# Shaping a nanobody against a class III aminotransferase

The site on this bacterial class III aminotransferase is mostly helical and mixes acidic side chains with nonpolar ones. A binder must cover the greasy surface while compensating any charged group it takes out of water.

Target: MAAMAARSEVLEVFAREVPYFNTFGGNPVSMAAAGAVLDVIEDEELMANAARVGTALRDELTRMAADDPRIGDVRGAGLYVGVEMVTDRESAGPDRAAAHDLVNAMRDRKVLISVCGAQGSVLKVRPPLVFSLSDVDWFCTEFADALRELR

Starting nanobody: QVQLQESGGGLVQAGGSLRLSCAASGTISRIHIMGWYRQAPGKEREFVATIYRLGLAEYADSVKGRFTISRDNAKNTVYLQMNSLKPEDTAVYYCAVSLEHPRYLSDGTGYWGQGTQVTVSS

Predicted structure:
């Protein structure tokens, strides 16, 4: 139930962002539109959004890794993201303590993520399908602040 | 408590370029969202571009590839570089900002500028 859990706090943030963007789209779709057609369009938009947002999330975390030697790797596909914590870039030794400290720091910022991997040094970030670019900005801002706090 | 001052509007020939700026002043701690909207006469205000604090940006389909939004967090200023302008880009362009991520304070967090006219002649 870590970062992927449908916690009401995370869902509440996402719901507020989605209405914010929808005010730009003009008039709503006609009530006479066929339900099956709307379902297909909505599903395709969700998958395209997940791909776009997941790429933005991984790209931003990768940018942070370039500036922070405690991050050894950023990997994943779609909205599934893993962030490996290492003692330093040269040794690439797993840093379980840093991963756990970061989980705790993020929890204090009301962001729930978990650890995984054989060494317990990989942060598992799995946002919901409705995650937005605004949510990426928020998550990464909190993540950067948490990293700075642990220095 | 936040004041927005747009600048850079004007008259330009089709195919030309303009750069809009919007500086935020007042009691400001952190601006999460900055953006541009536009309104042509007789039409509803429409989204143009948004940029988040870390530099992620979104664009309306009608401007993708032609407009570039950027921001300077030290100056609390957002820019809109508008290239390959078309007559249909003619509108009043409004700057908007939100100080807080919606999770904390979603009510009334948006501020709007007075607008700057952009006119693209054919």
């Amino acid at each position: 139930m870590a970062a992927m859990a449908a916690r009401s706090e995370v869902l509440e943030v996402f719901a507020r962002e989605v209405p914010y963007f929808n005010t730009f789209g003009g008039n709503p779709v006609s009530m006479a539109a066929a339900g099956a057609v709307l379902d297909v369009i909505e599903d395709e938009e969700l998958m395209a959004n997940a791909a776009r947002v997941g790429t933005a999330l991984r790209d931003e975390l990768t940018r942070m890794a370039a500036d922070d030697p405690r991050i050894g790797d950023v990997r994943g596909a779609g909205l599934y993201v893993g962030v490996e914590m290492v003692t330093d870039r040269e040794s690439a030794g797993p840093d379980r303590a840093a991963a756990h400290d970061l989980v705790n720091a993020m929890r204090d910022r009301k962001v729930l993520i978990s650890v995984c991997g054989a060494q317990g040094s990989v942060l598992k970030v799995r946002p919901p399908l409705v995650f937005s670019l605004s949510d990426v900005d928020w998550f990464c801002t909190e993540f950067a602040d948490a990293l700075r706090e642990l220095r | 408590q936040v004041q927005l001052q747009e600048s850079g509007g004007g008259l330009v020939q089709a195919g030309g370029s303009l750069r809009l700026s919007c500086a935020a002043s007042g009691t400001i701690s952190r601006i999460h969202i900055m953006g541009w909207y536009r309104q042509a006469p007789g039409k509803e205000r429409e989204f143009v571009a948004t940029i988040y604090r870390l530099g992620l940006a979104e664009y309306a389909d009608s401007v993708k590839g032609r407009f570039t939004i950027s921001r300077d967090n030290a100056k609390n200023t957002v820019y809109l570089q508008m290239n390959s302008l078309k007559p249909e880009d003619t509108a009043v362009y409004y700057c908007a900002v939100s100080l807080e991520h919606p999770r904390y304070l979603s009510d009334g967090t948006g501020y709007w500028g007075q607008g700057t006219q952009v006119t693209v002649s054919s």

All structures and binding outcomes here come from computational prediction, not measurement. Numbering is sequential along each chain and follows no antibody scheme.

Initially, the binder's CDR2 loop lies against target Glu60, Leu133, Ser134, Val136 and Asp137. In CDR1, Arg30 pairs with target Asp145, and in CDR3, His101 rests on target Trp138. Each mutant carries swaps in the binder and is compared with the parent, the best design so far. Only improvements carry forward.

## p.Tyr52Leu and p.Tyr104Asn

Together, these swaps are predicted to reduce affinity. Binder Tyr52 lies against target Leu133, Ser134 and Asp137, while binder Tyr104 has no steady partner. The mutant cannot be placed reliably, and neither swap can be blamed alone.

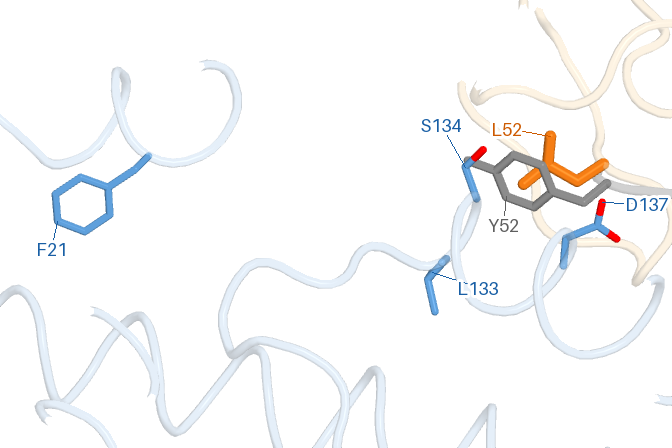
The p.Tyr52Leu swap, old side chain gray and new orange, with target Phe21, Leu133, Ser134 and Asp137 in blue. Here and below, any dashes link polar atoms that lie close in one sampled model; the text follows the consensus of the predictions, so the two can differ.

## p.Glu58Arg and p.Tyr104Lys

The predicted verdict on this pair is unfavorable. Binder Glu58 touches target Leu133 in the parent. Both swaps add positive charge, but with the mutant's placement uncertain, contacts cannot explain the loss.

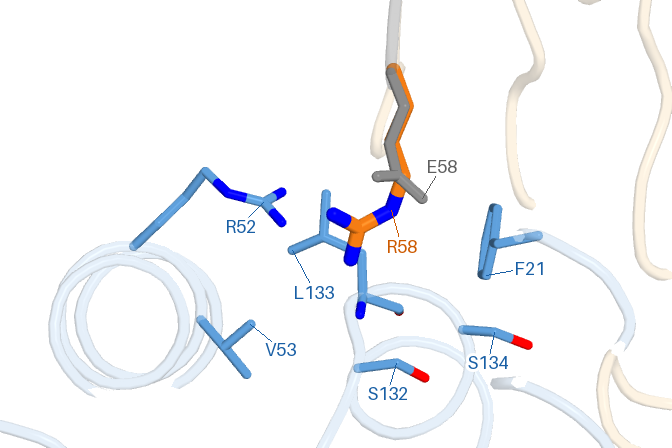
The p.Glu58Arg swap overlaid on the parent's pose, near target Arg52, Leu133 and Ser134.

## p.Glu58Ile and p.Ser98Ala

The computed effect on binding is strongly negative. Isoleucine might seem a natural neighbor for target Leu133, and binder Ser98 has no stable target contact, yet no dependable complex emerges. Either swap could be responsible.

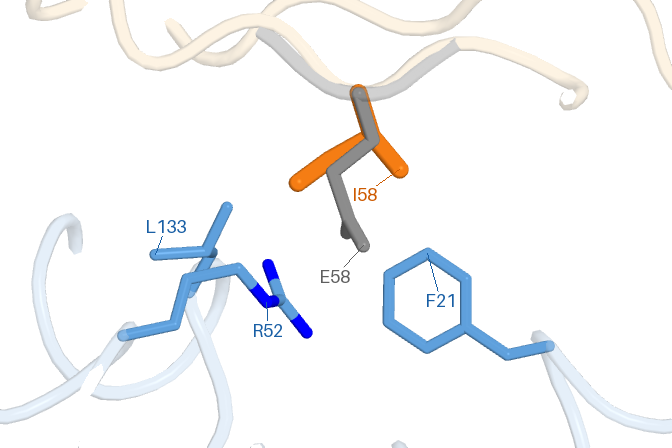
The p.Glu58Ile swap overlaid on the parent's pose, near target Phe21, Arg52 and Leu133.

## p.Leu54Arg

If you make p.Leu54Arg, predicted binding goes up. In CDR2, leucine rests against two target acids, Glu60 and Asp137. In a shifted pose, arginine keeps the backbone hydrogen bond and packing with Asp137, reaches target Cys140 and forms a salt bridge with Glu60. Complementary charge probably explains the gain, and this mutant becomes the parent.

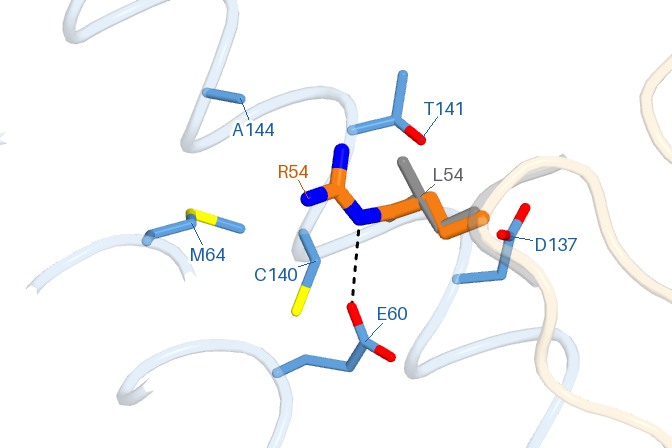
The p.Leu54Arg swap with target Glu60, Asp137 and Cys140.

## p.Tyr52Lys

The binder carrying p.Tyr52Lys falls far short of the parent in modelled binding. Lysine could in principle pair with target Asp137, but no reliable pose results. A flexible, charged chain seems a poor substitute for a ring spanning target Leu133, Ser134 and Asp137.

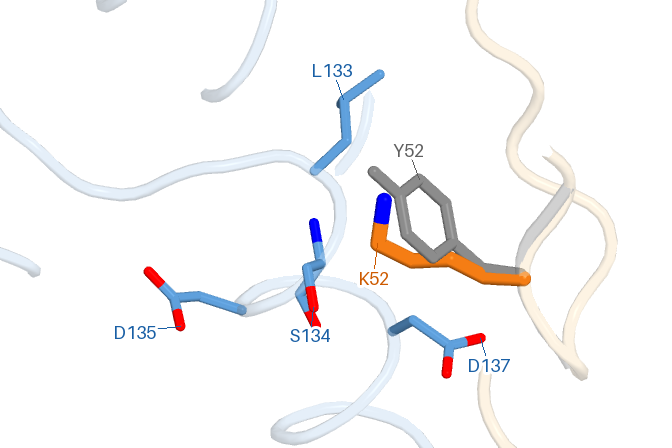
The p.Tyr52Lys swap overlaid on the parent's pose, near target Leu133, Ser134 and Asp137.

## p.Arg103Tyr

For p.Arg103Tyr, predicted affinity declines. This CDR3 arginine only grazes target Val130, and tyrosine finds no lasting partner. The pose shifts and binder His101 loses its packing against target Ser134, so the cost may be indirect.

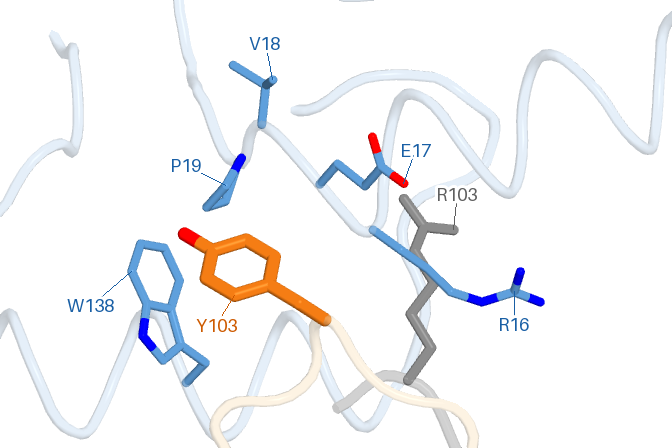
The p.Arg103Tyr swap, with the parent overlaid on the new pose, near target Arg16, Glu17 and Trp138.

## p.Tyr52Trp

In the modelled complex, p.Tyr52Trp is an affinity-reducing change. Tryptophan retains tyrosine's packing and adds a hydrogen bond to target Ser134. However, the binder moves, and its His101 loses both its packing against Ser134 and its hydrogen bond to target Asp135. The larger ring apparently gains locally at CDR3's expense.

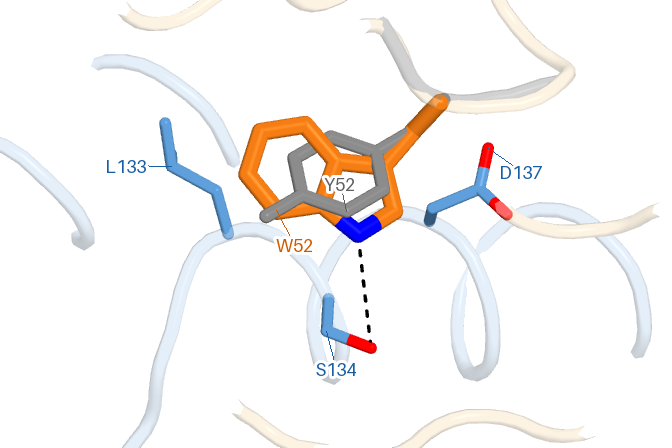
The p.Tyr52Trp swap with target Leu133, Ser134 and Asp137.

## p.Tyr52Leu

On its own, p.Tyr52Leu is predicted to be highly unfavorable. Without the ring against target Leu133, Ser134 and Asp137, the binder has no convincing placement. Hydrophobicity alone seems insufficient here, and tyrosine's flat shape may matter.

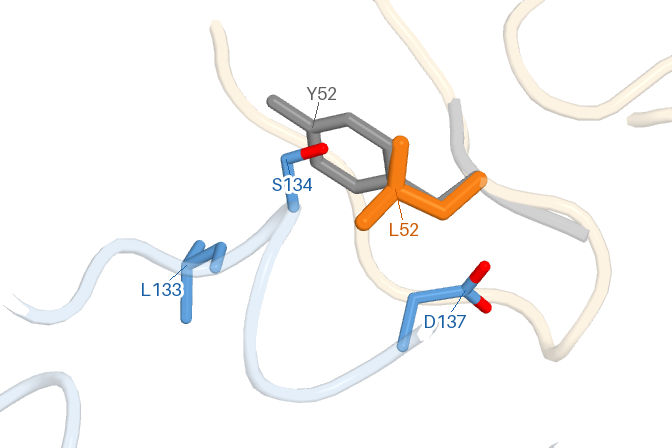
The p.Tyr52Leu swap overlaid on the parent's pose, near target Leu133, Ser134 and Asp137.

## p.Leu56Asn and p.Pro102Asn

The expected effect of this pair on binding is negative. Binder position 56 trades packing against target Glu60 and Val136 for a hydrogen bond to Glu60, while position 102 still only brushes target Ser134. As the pose shifts, binder His101 gains a backbone hydrogen bond to Ser134 but loses its packing there and its bond to target Asp135. The swaps' contributions cannot be separated.

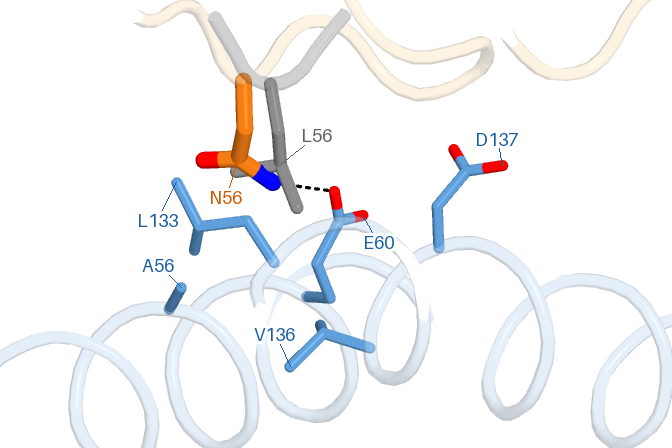
The p.Leu56Asn swap with target Ala56, Glu60 and Val136.

## p.Pro102Val

If you make p.Pro102Val, computed binding goes up. Proline scarcely meets target Ser134, whereas valine hydrogen-bonds to it through the backbone. Proline lacks an amide hydrogen and restricts loop shape, so replacing it plausibly permits this bond. The pose shifts, also bringing binder Arg30 near the like-charged target Arg148. This mutant becomes the parent.

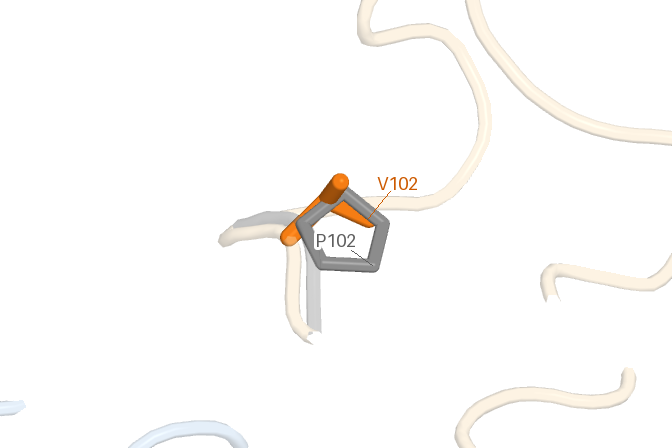
The p.Pro102Val swap, with no target residue close enough to draw.

## p.Tyr52Phe and p.Leu56Pro

This double mutant greatly underperforms the parent in predicted binding. It removes the hydroxyl of binder Tyr52 and the leucine covering target Ala56 and Val136, leaving no trustworthy pose. Proline may distort CDR2, but the hydroxyl could matter too.

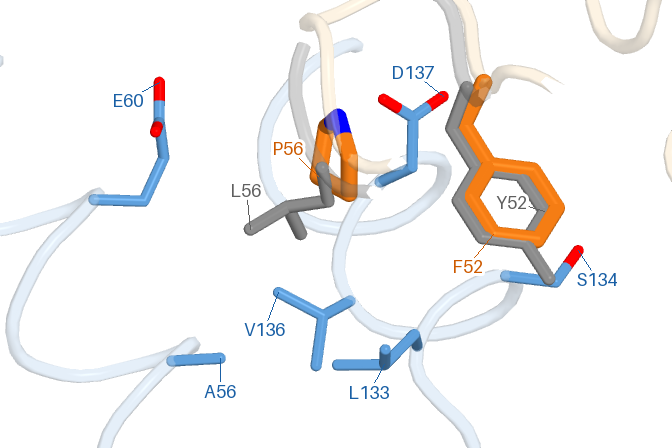
The p.Tyr52Phe and p.Leu56Pro swaps with target Ala56, Leu133, Val136 and Asp137.

## p.His101Trp

For p.His101Trp, predicted affinity holds steady. Histidine hydrogen-bonds to target Asp135 and touches Trp138, while tryptophan lies against target Asp137, Trp138 and Thr141. Binder Arg30 loses both its salt bridge to target Asp145 and its proximity to Arg148. Gains and losses may cancel, and histidine stays.

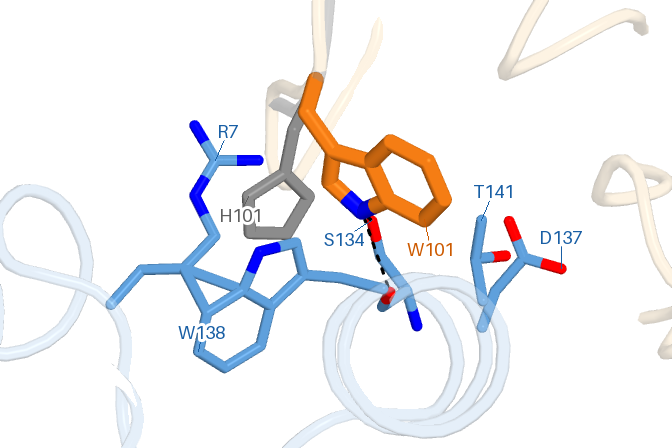
The p.His101Trp swap, with the parent overlaid on the new pose, near target Asp137, Trp138 and Thr141.

## p.Arg53Tyr

The p.Arg53Tyr swap is modelled as affinity-neutral. Both residues bond to target Asp137 through their backbone, which probably explains the tolerance. Binder Arg54 gains contact with target Thr141, but the parent is retained.

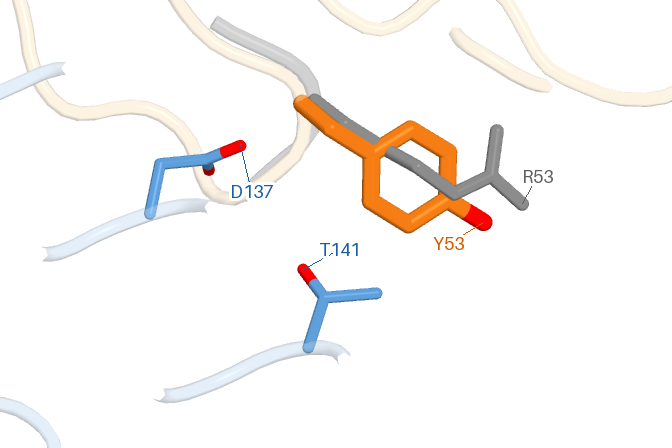
The p.Arg53Tyr swap with target Asp137 and Thr141.

## p.Leu56Thr

The prediction for p.Leu56Thr is unfavorable. Leucine covers target Ala56 and Val136, whereas threonine touches target Leu133 instead. The shorter, more polar side chain seems less able to fill this nonpolar patch.

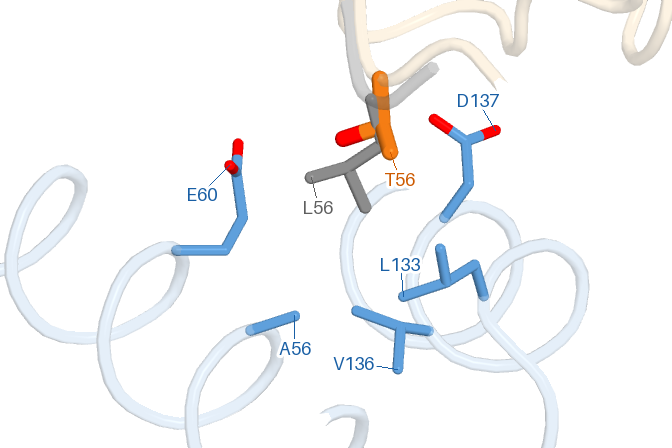
The p.Leu56Thr swap with target Ala56, Leu133 and Val136.

## p.Arg53Lys and p.His101Ala

The modelled effect on binding is sharply negative. Binder Lys53 keeps the backbone bond to target Asp137, but alanine loses histidine's contacts with target Asp135 and Trp138. The pose shifts, breaking the links from binder Arg30 to target Asp145 and from binder His32 to target Ser134. Losing histidine is the likelier cause, though it is not tested alone.

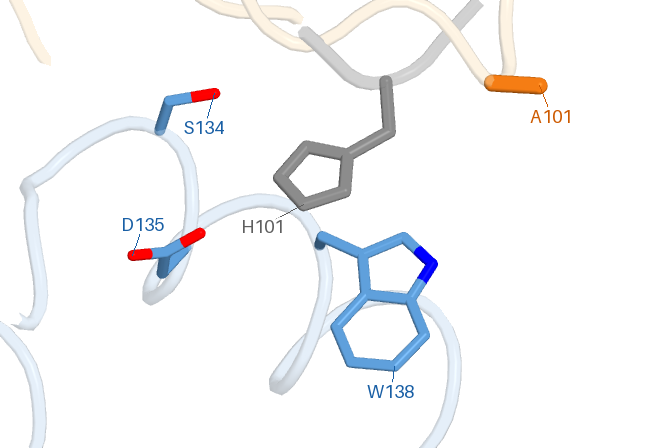
The p.His101Ala swap with target Ser134, Asp135 and Trp138.

## p.His32Arg

If you make p.His32Arg, expected binding stays put. This CDR1 histidine hydrogen-bonds to target Ser134 and Asp137 and leans on Trp138. Arginine instead forms a salt bridge with target Glu142, apparently an even exchange, and is not kept.

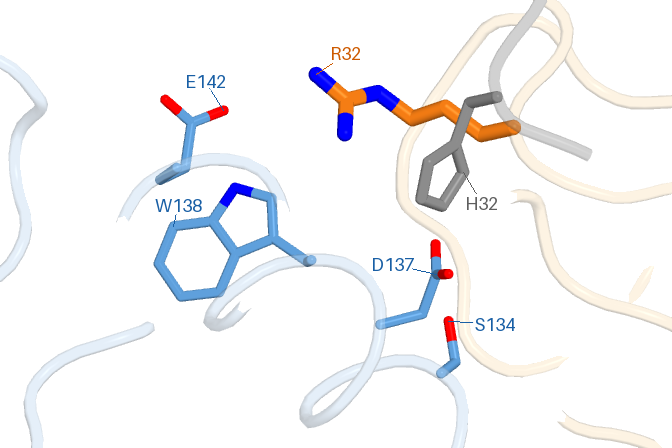
The p.His32Arg swap with target Ser134, Asp137, Trp138 and Glu142.

## p.Arg54Gly and p.Val102Ile

The binder carrying this pair trails far behind the parent in predicted binding. Glycine removes the side chain that pairs with target Glu60 and touches Cys140, while isoleucine enlarges the residue bonded to target Ser134. The arginine's loss is the more drastic change, but without a reliable pose or separate swaps, the cause remains uncertain.

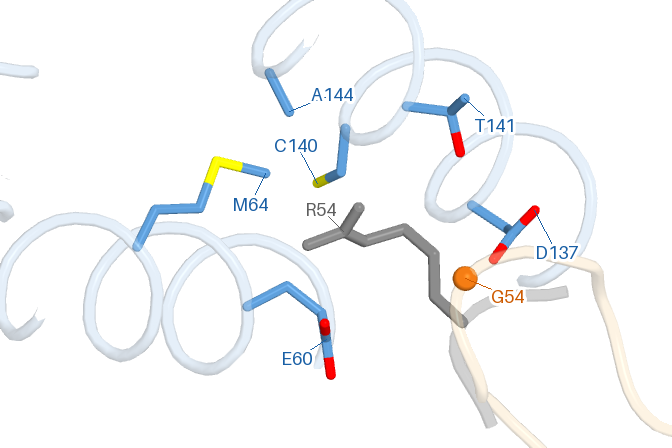
The p.Arg54Gly swap with target Glu60, Asp137 and Cys140.

## p.His32Pro and p.Gly110Phe

For this pair, computed affinity improves. Proline gives up histidine's hydrogen bonds and only skims target Asp137, and binder position 110 has no steady target contact before or after. Elsewhere, binder Arg103 gains packing against target Val130 and a backbone hydrogen bond to Ser132, while binder Tyr104 takes over its bond to the Val130 backbone. The benefit may come from CDR3 resettling, though neither swap can be credited alone. Both are kept.

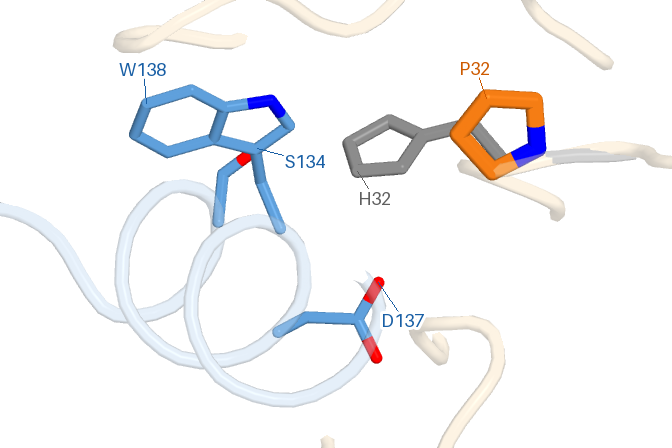
The p.His32Pro swap with target Ser134, Asp137 and Trp138.

## What this target wants from a binder

The best design combines p.His32Pro, p.Leu54Arg, p.Pro102Val and p.Gly110Phe. It is predicted to bind far better than the starting nanobody, with moderate confidence in the interface.

Final nanobody: QVQLQESGGGLVQAGGSLRLSCAASGTISRIPIMGWYRQAPGKEREFVATIYRRGLAEYADSVKGRFTISRDNAKNTVYLQMNSLKPEDTAVYYCAVSLEHVRYLSDGTFYWGQGTQVTVSS

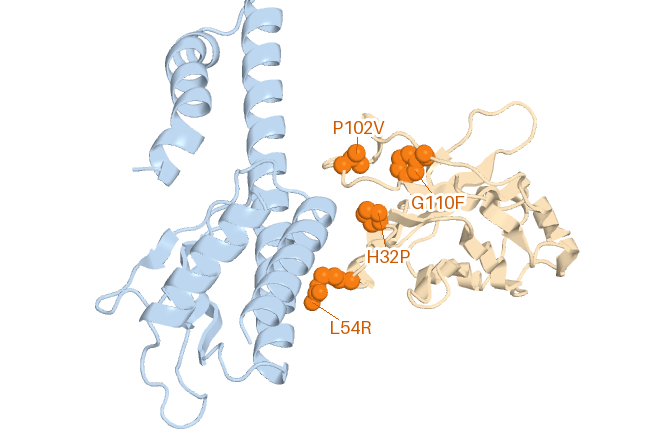
The final complex, target pale blue and binder pale orange, with side chains that differ from the start as orange spheres.

In CDR2, the predictions favor tyrosine at 52 across target Leu133, Ser134 and Asp137, arginine at 54 opposite target Glu60, and nonpolar leucine at 56 against target Val136. Binder position 53 works through its backbone and accepts arginine or tyrosine.

In CDR3, they favor histidine or tryptophan at 101 against target Trp138, and valine at 102 with its backbone bonded to target Ser134. Binder Arg103 ends up paired with target Asp135, while binder Tyr104 bonds to target Val130. In CDR1, Arg30 pairs with target Asp145, and Pro32 is supported only in combination with binder Phe110.

The predictions argue against leucine, lysine or tryptophan at binder position 52, threonine at 56 and tyrosine at 103. Keeping binder Glu58 is prudent, although that evidence comes only from paired swaps. Positive charge appears useful where it meets a particular acid, and a new hydrogen bond is worth judging by what it displaces elsewhere.